The target was a bacterial YlxR family protein.

Target sequence: MSRRKILRRCVVCRRVGDREEFFRIVRKKDGELVFDPGFREFGRSAYICKRRECIEKVFRKRKLEKSLRVDSINKEIKEKLKKEMLTYIKEVKDEKTKSI

Starting antibody Fv (heavy chain HC and light chain LC, each numbered sequentially): VH: QVQLQQSDAELVKPGASVKISCKASGYFFRFSHMHWVKQKPEQGLEWIGYINNFLDRIKYNEKFKGKATLTADKSSSTAYMQLNSLTSEDSAVYFCKMDNKDYWGQGTTLTVSS VL: DIVMTQSQKFMSTSLGNRVSVTCKASQNVENEVAWFQQKPGQSPKTLIYSASTRYSGVPDRFTGSGSGTDFTLTINNVQSEDLAEYFCQQSYGSSDTFGGGTKLEIK

Every structure and effect below came from comparing computed models of the complex, and none was measured.

Round 1 tried HC Phe31Leu/LC Tyr92Phe. HC Phe31 had packed against target Phe35, Glu84, Thr87 and Tyr88, while LC Tyr92 only grazed target Phe42. The predicted binding call was a loss. The variant could not be placed reliably. Leucine may have been too small to replace the well-packed ring, though this round could not separate the two mutations.

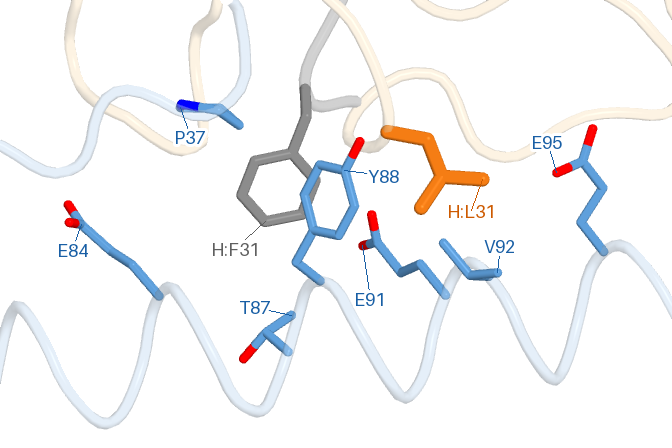
HC Phe31Leu near target Glu84, Thr87 and Tyr88, with the old side chain in gray, the new one in orange and target residues in blue. Dashes in these pictures mark polar contacts in a single prediction; some don't hold up in repeat predictions, and the text doesn't count them.

Round 2 tested HC Arg57Tyr. The arginine had rested on target Val34 and hydrogen bonded to the backbone of Phe35, close to the like charge of Lys80. Modelled against the target, the variant showed a large loss in affinity. No dependable pose emerged. Removing the charge near target Lys80 apparently could not compensate for losing a long, flexible hydrogen-bond donor.

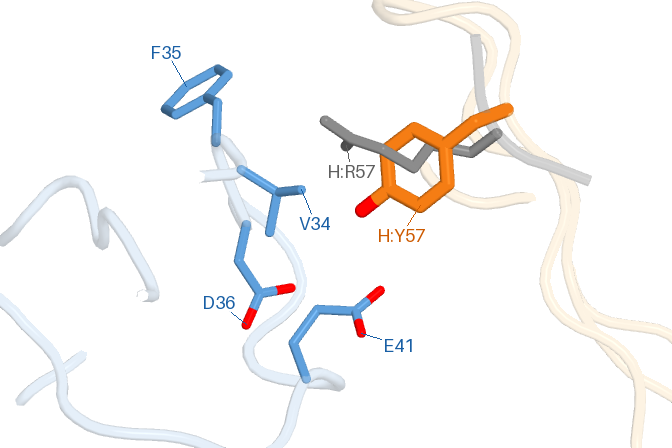
HC Arg57Tyr beside target Val34, Phe35, Asp36 and Glu41.

Round 3 combined HC Phe31Leu/HC Arg57Tyr, replacing both residues that touched target Phe35. Predicted engagement of the target waned sharply. The binding geometry was uncertain, and the tyrosine alone had already done comparable damage.

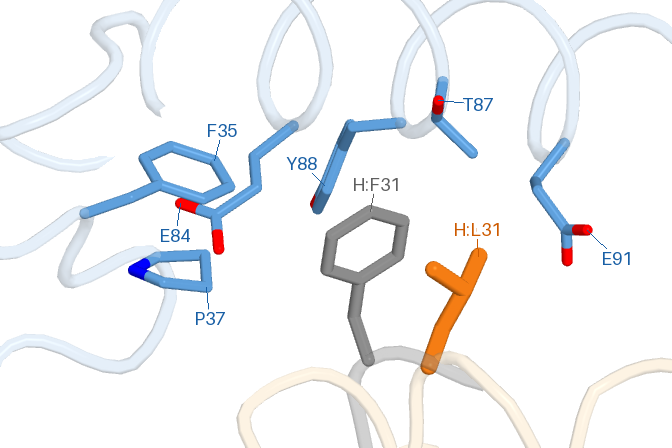
HC Phe31Leu overlaid on the earlier pose, near target Phe35 and Tyr88.

Round 4 introduced HC Arg30His, where the arginine had packed on target Glu91 and formed a salt bridge with it. By the model's reckoning, this was a far weaker binder than the parent sequence, meaning the best design so far. It found no convincing placement. Histidine is shorter and mostly neutral, so it probably could not maintain the salt bridge.

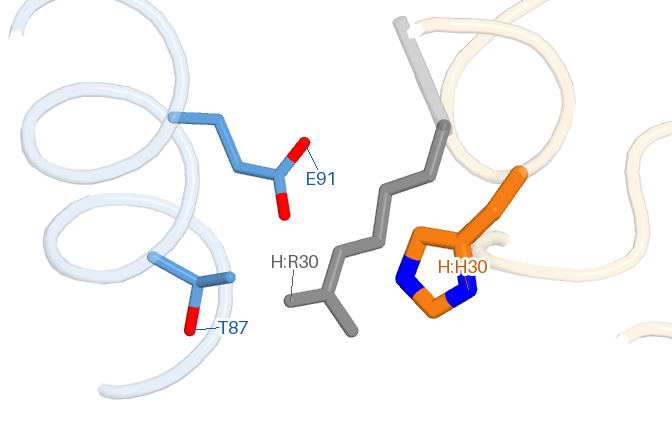
HC Arg30His overlaid on the earlier pose, with target Thr87 and Glu91.

Round 5 made HC Tyr27Ser/HC His33Asp/LC Thr53Glu. HC Tyr27 had lain against target Glu95, HC His33 had brushed target Arg40, and LC Thr53 had no consistent partner. Against the parent sequence, predicted binding was weaker. The pose was unresolved. Lost aromatic packing was a plausible cause, but either new acid could have contributed.

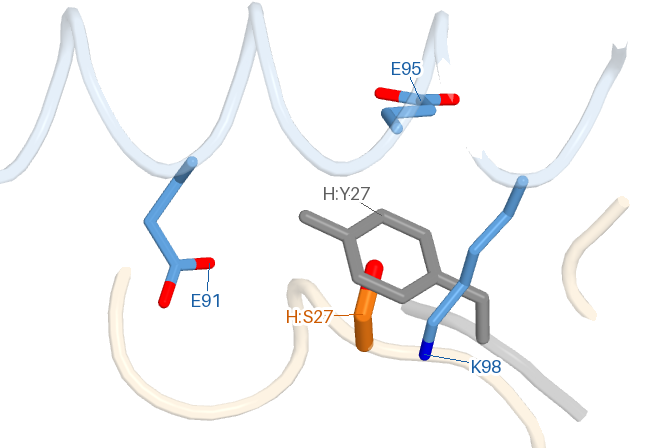
HC Tyr27Ser overlaid on the earlier pose, with target Glu91, Glu95 and Lys98.

Round 6 took LC Tyr92Phe alone, removing the hydroxyl from a ring that skimmed target Phe42. The computed consequence for complex formation was essentially nil, and the parent sequence stayed. Phenylalanine made the same marginal contact, which pointed to HC Phe31Leu as the problem in round 1.

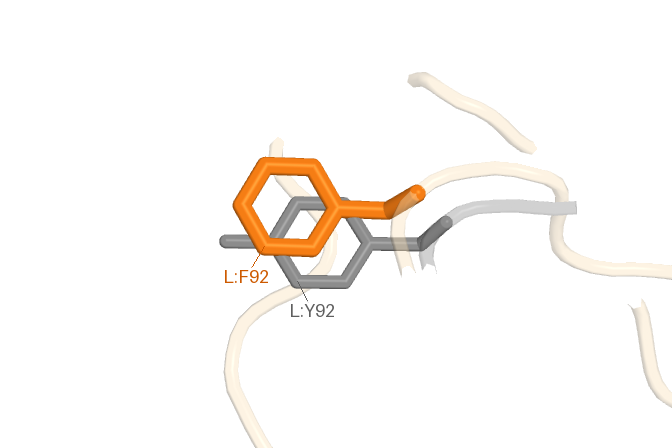
LC Tyr92Phe, with no target residue close enough to be drawn.

Round 7 tried HC Phe31Leu/LC Ser52Thr/LC Tyr92Phe, adding to the round 1 pair a change at a serine that just reached target Arg3. The binding prediction came back as a loss. With no trustworthy pose to inspect, the missing HC Phe31 ring remained the likeliest explanation.

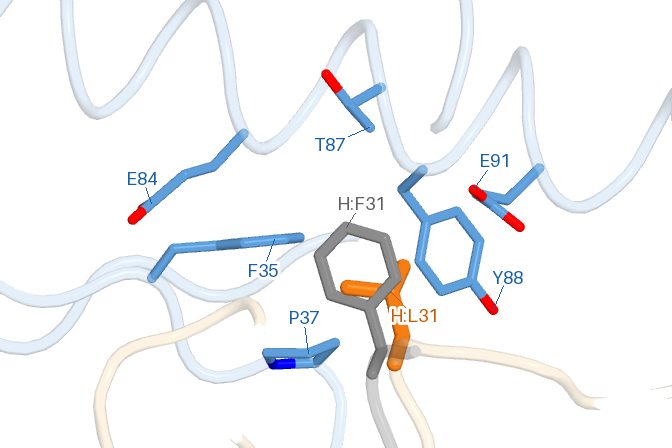
HC Phe31Leu near target Phe35, Glu84, Thr87 and Tyr88.

Round 8 tested LC Glu32Asp, shortening an acid that formed a salt bridge with target Arg19. The variant showed a gain in computed affinity and became the parent sequence. Aspartate kept the bridge, and the HC Arg30 backbone gained a hydrogen bond to target Glu91. The shorter side chain may have let the Fv settle differently, although the contacts did not clearly explain this.

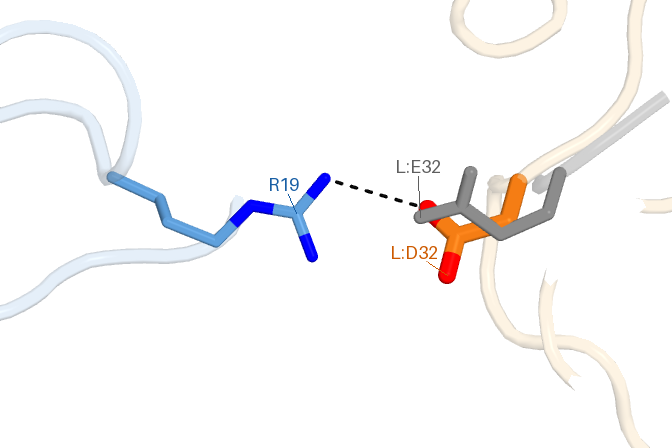
LC Glu32Asp with target Arg19.

Round 9 paired HC Arg57Gly/LC Gly93Asn. The arginine had held the target's Val34–Phe35 strand, and the glycine had scarcely touched target Phe42. Modelled engagement fell steeply. No reliable complex formed in the prediction. Glycine has no side chain to reach that strand, though the LC mutation may also have hurt.

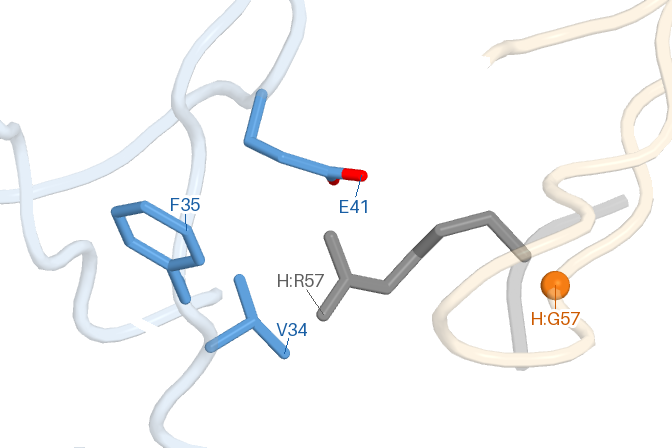
HC Arg57Gly overlaid on the earlier pose, with target Val34, Phe35 and Glu41.

Round 10 made HC Asn52Leu/HC Arg57Tyr/LC Asn31Arg. HC Asn52 had no regular contact, HC Arg57 lay along the same target strand, and LC Asn31 packed on target Ile6. The model judged this a much weaker binder than the parent sequence. Its placement was doubtful, and given round 2, HC Arg57Tyr was the main suspect.

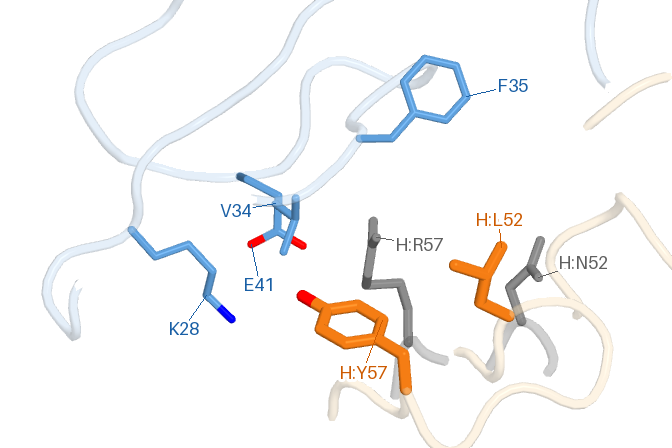
HC Arg57Tyr and HC Asn52Leu overlaid on the earlier pose, near target Lys28, Val34 and Phe35.

Round 11 tried LC Asn31Arg/LC Ser50Tyr/LC Ser52Gln. The asparagine had packed on target Ile6, while the serines had only light contact with target Glu20 and Arg3, respectively. Compared with the parent sequence, predicted binding was stronger, and all three were carried forward. LC Arg31 still packed on target Ile6, and LC Gln52 had no stable partner. LC Tyr50 lay against target Asp18, Arg19 and Glu20 and hydrogen bonded to Asp18. That extra coverage may have helped, but it was not tested alone.

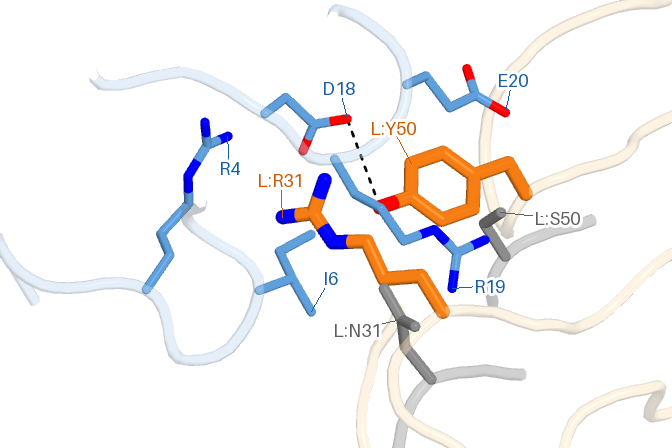
LC Ser50Tyr and LC Asn31Arg near target Ile6, Asp18, Arg19 and Glu20.

Round 12 combined HC Phe31Ile/HC Arg57Tyr, replacing the ring between target Phe35 and Tyr88 and the arginine on the neighbouring strand. The expected effect on complex formation was a large loss. The model could not settle on a pose, consistent with disturbing two important anchors.

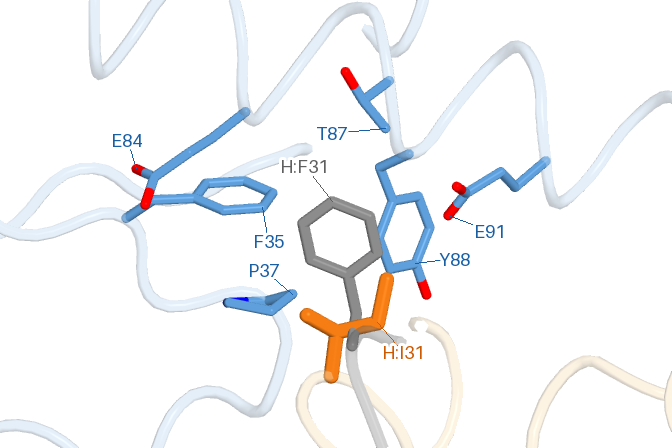
HC Phe31Ile near target Phe35, Thr87 and Tyr88.

Round 13 made HC Phe31Ile/HC Phe54Leu/LC Gln52Thr. HC Phe31 had its usual contacts, HC Phe54 grazed target Thr87, and LC Gln52 was largely free. The computed verdict on binding was a large loss. HC Ile31 packed on target Tyr88 and Glu91 but no longer on Phe35, Glu84 or Thr87. HC Leu54 met target Thr87 and Tyr88, and LC Thr52 brushed target Arg3. HC Phe29 also lost its packing on target Tyr88, Glu91 and Val92. The first HC loop seemed to have shifted, and gains elsewhere, including a salt bridge from HC Arg57 to target Glu41, did not compensate.

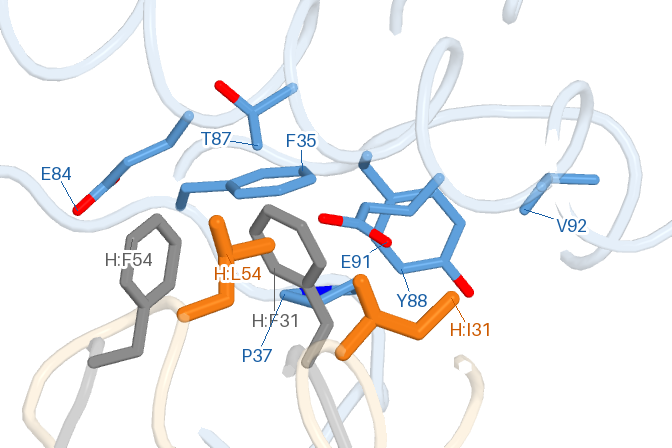
HC Phe31Ile and HC Phe54Leu near target Phe35, Thr87, Tyr88 and Glu91.

Round 14 tested HC Lys59Arg/LC Tyr92His. Both old residues had skimmed target Phe42, and the lysine also brushed Arg40. The variant gained modelled affinity and became the parent sequence. HC Arg59 hydrogen bonded to the backbone of target Arg40, formed a salt bridge with Glu41 and packed on Phe42, while LC His92 stayed peripheral. HC Leu55 lost contact with target Glu84, and LC Glu30 lost a salt bridge to target Arg8. Arginine's broad guanidinium group offered a likely explanation for the gain, although the mutations were not separated.

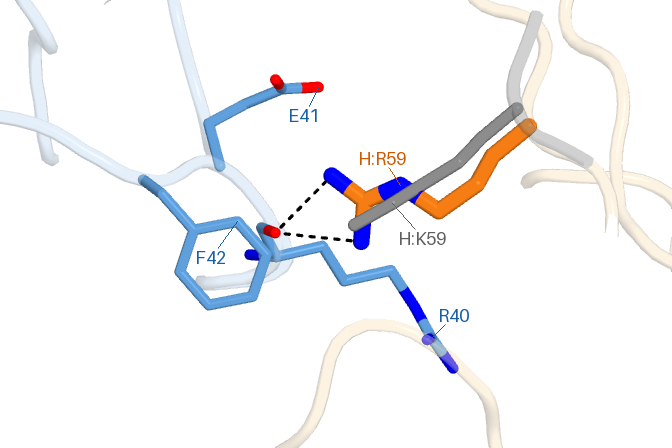
HC Lys59Arg with target Arg40, Glu41 and Phe42.

Round 15 tried LC Glu30Leu/LC Arg31Leu/LC Tyr50Asn. In the parent sequence, LC Glu30 packed on target Ile6 and paired with Arg19, LC Arg31 paired with target Asp18, and LC Tyr50 touched target Ile6, Arg19 and Glu20 and hydrogen bonded to Asp18. Predicted engagement intensified, and the set was kept. Both leucines packed on target Ile6, with LC Leu31 also meeting Arg4 and Lys5, while LC Asn50 only grazed target Arg19 and Glu20. LC Gln52 now hydrogen bonded to the target Arg4 backbone, LC Thr53 bonded to target Arg3, and framework LC Ser67 packed on target Arg4. Together, the mutations seemed to trade salt bridges for a better fit along the target's N-terminal segment.

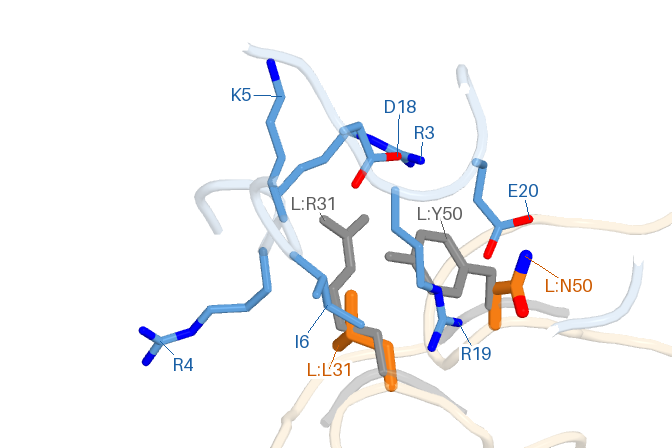
LC Arg31Leu and LC Tyr50Asn near target Arg4, Lys5, Ile6, Arg19 and Glu20.

Round 16 retested HC Arg57Tyr, with the arginine still on target Val34 and the Phe35 backbone. The model rated it a weaker binder than the parent sequence. Tyrosine preserved both interactions, but HC Phe31 lost its packing on target Glu84. The backbone hydrogen bond therefore could not be the whole story, and arginine's charge or flexibility may also have mattered.

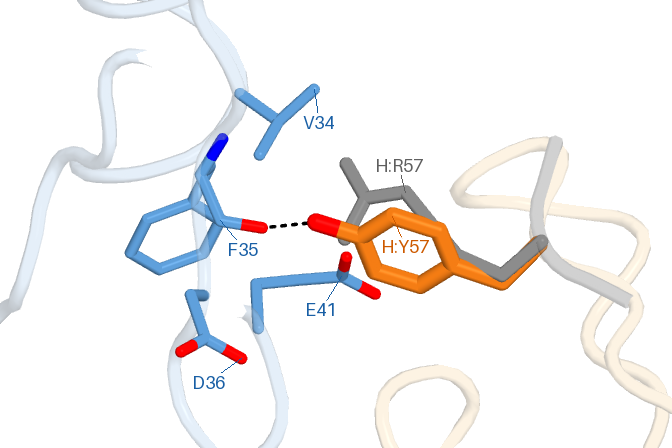
HC Arg57Tyr beside target Val34, Phe35, Asp36 and Glu41.

Round 17 paired HC Phe54Leu/HC Arg57Tyr, changing both the ring that grazed target Thr87 and the strand-binding arginine. Next to the parent sequence, computed binding was far weaker. No credible pose was found. The drop exceeded that of the tyrosine alone, suggesting that HC Phe54 mattered more than its slight contact implied.

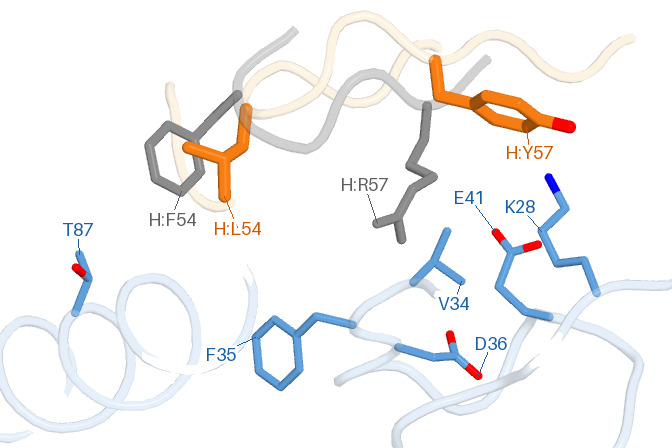
HC Arg57Tyr and HC Phe54Leu overlaid on the earlier pose, near target Val34, Phe35 and Thr87.

Round 18 made HC Phe31Ile/HC Arg57Tyr/LC Leu31Arg. The HC residues had flanked target Phe35, and the leucine had packed on target Arg4, Lys5 and Ile6. The predicted consequence for the complex was a large loss. HC Ile31 again reached only target Tyr88 and Glu91, while HC Tyr57 held the strand. LC Arg31 formed salt bridges with target Asp18 and Glu20 and bonded to the Arg4 backbone, but sat near the like charge of Arg19. LC Gln52 and LC Thr53 lost their hydrogen bonds to the target. The new salt bridges apparently could not offset the disrupted anchors.

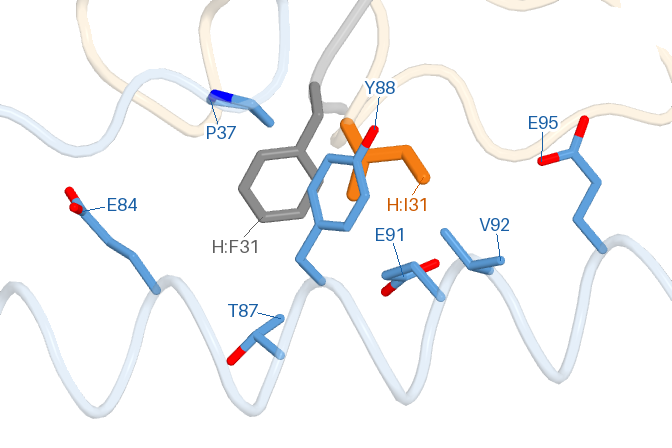
HC Phe31Ile near target Glu84, Thr87, Tyr88 and Glu91.

The best design came from round 15, with a confident modelled interface and far better predicted binding than the start. It carried HC Lys59Arg/LC Glu30Leu/LC Asn31Leu/LC Glu32Asp/LC Ser50Asn/LC Ser52Gln/LC Tyr92His.

Final sequence: VH: QVQLQQSDAELVKPGASVKISCKASGYFFRFSHMHWVKQKPEQGLEWIGYINNFLDRIRYNEKFKGKATLTADKSSSTAYMQLNSLTSEDSAVYFCKMDNKDYWGQGTTLTVSS VL: DIVMTQSQKFMSTSLGNRVSVTCKASQNVLLDVAWFQQKPGQSPKTLIYNAQTRYSGVPDRFTGSGSGTDFTLTINNVQSEDLAEYFCQQSHGSSDTFGGGTKLEIK

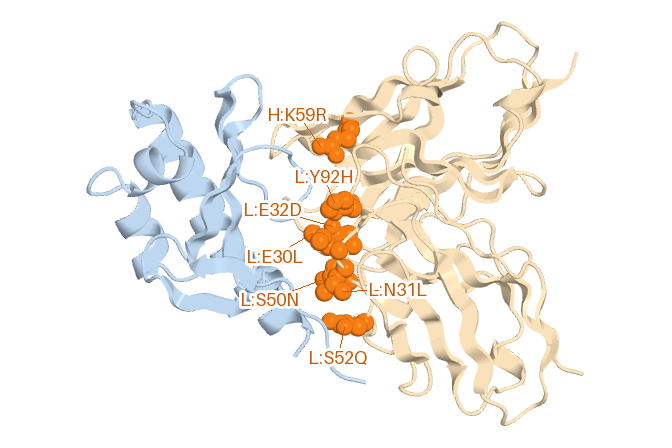
The final complex, with the target in pale blue, the binder in pale orange and side chains that differ from the start as orange spheres.

Overall, the predictions favored aromatics at HC 27, 29 and 31 along the target helix from Glu84 to Lys98, with HC Phe31 also reaching target Phe35. They favored arginine at HC 30 for target Glu91, at HC 57 for the Val34–Phe35 strand and at HC 59 for the Arg40–Phe42 loop. Salt bridges from HC Asp99 and LC Asp96 to target Arg40, and from HC Lys101 to target Glu95, were present but untested.

On the LC side, the models preferred aspartate at 32 for target Arg19, leucines at 30 and 31 against target Ile6, and polar residues at 52 and 53 for target Arg3 and Arg4. LC 92 appeared tolerant. The changes to avoid, by these predictions, were replacing HC Arg30 or HC Arg57 and swapping HC Phe31, and probably HC Phe54, for a smaller aliphatic side chain.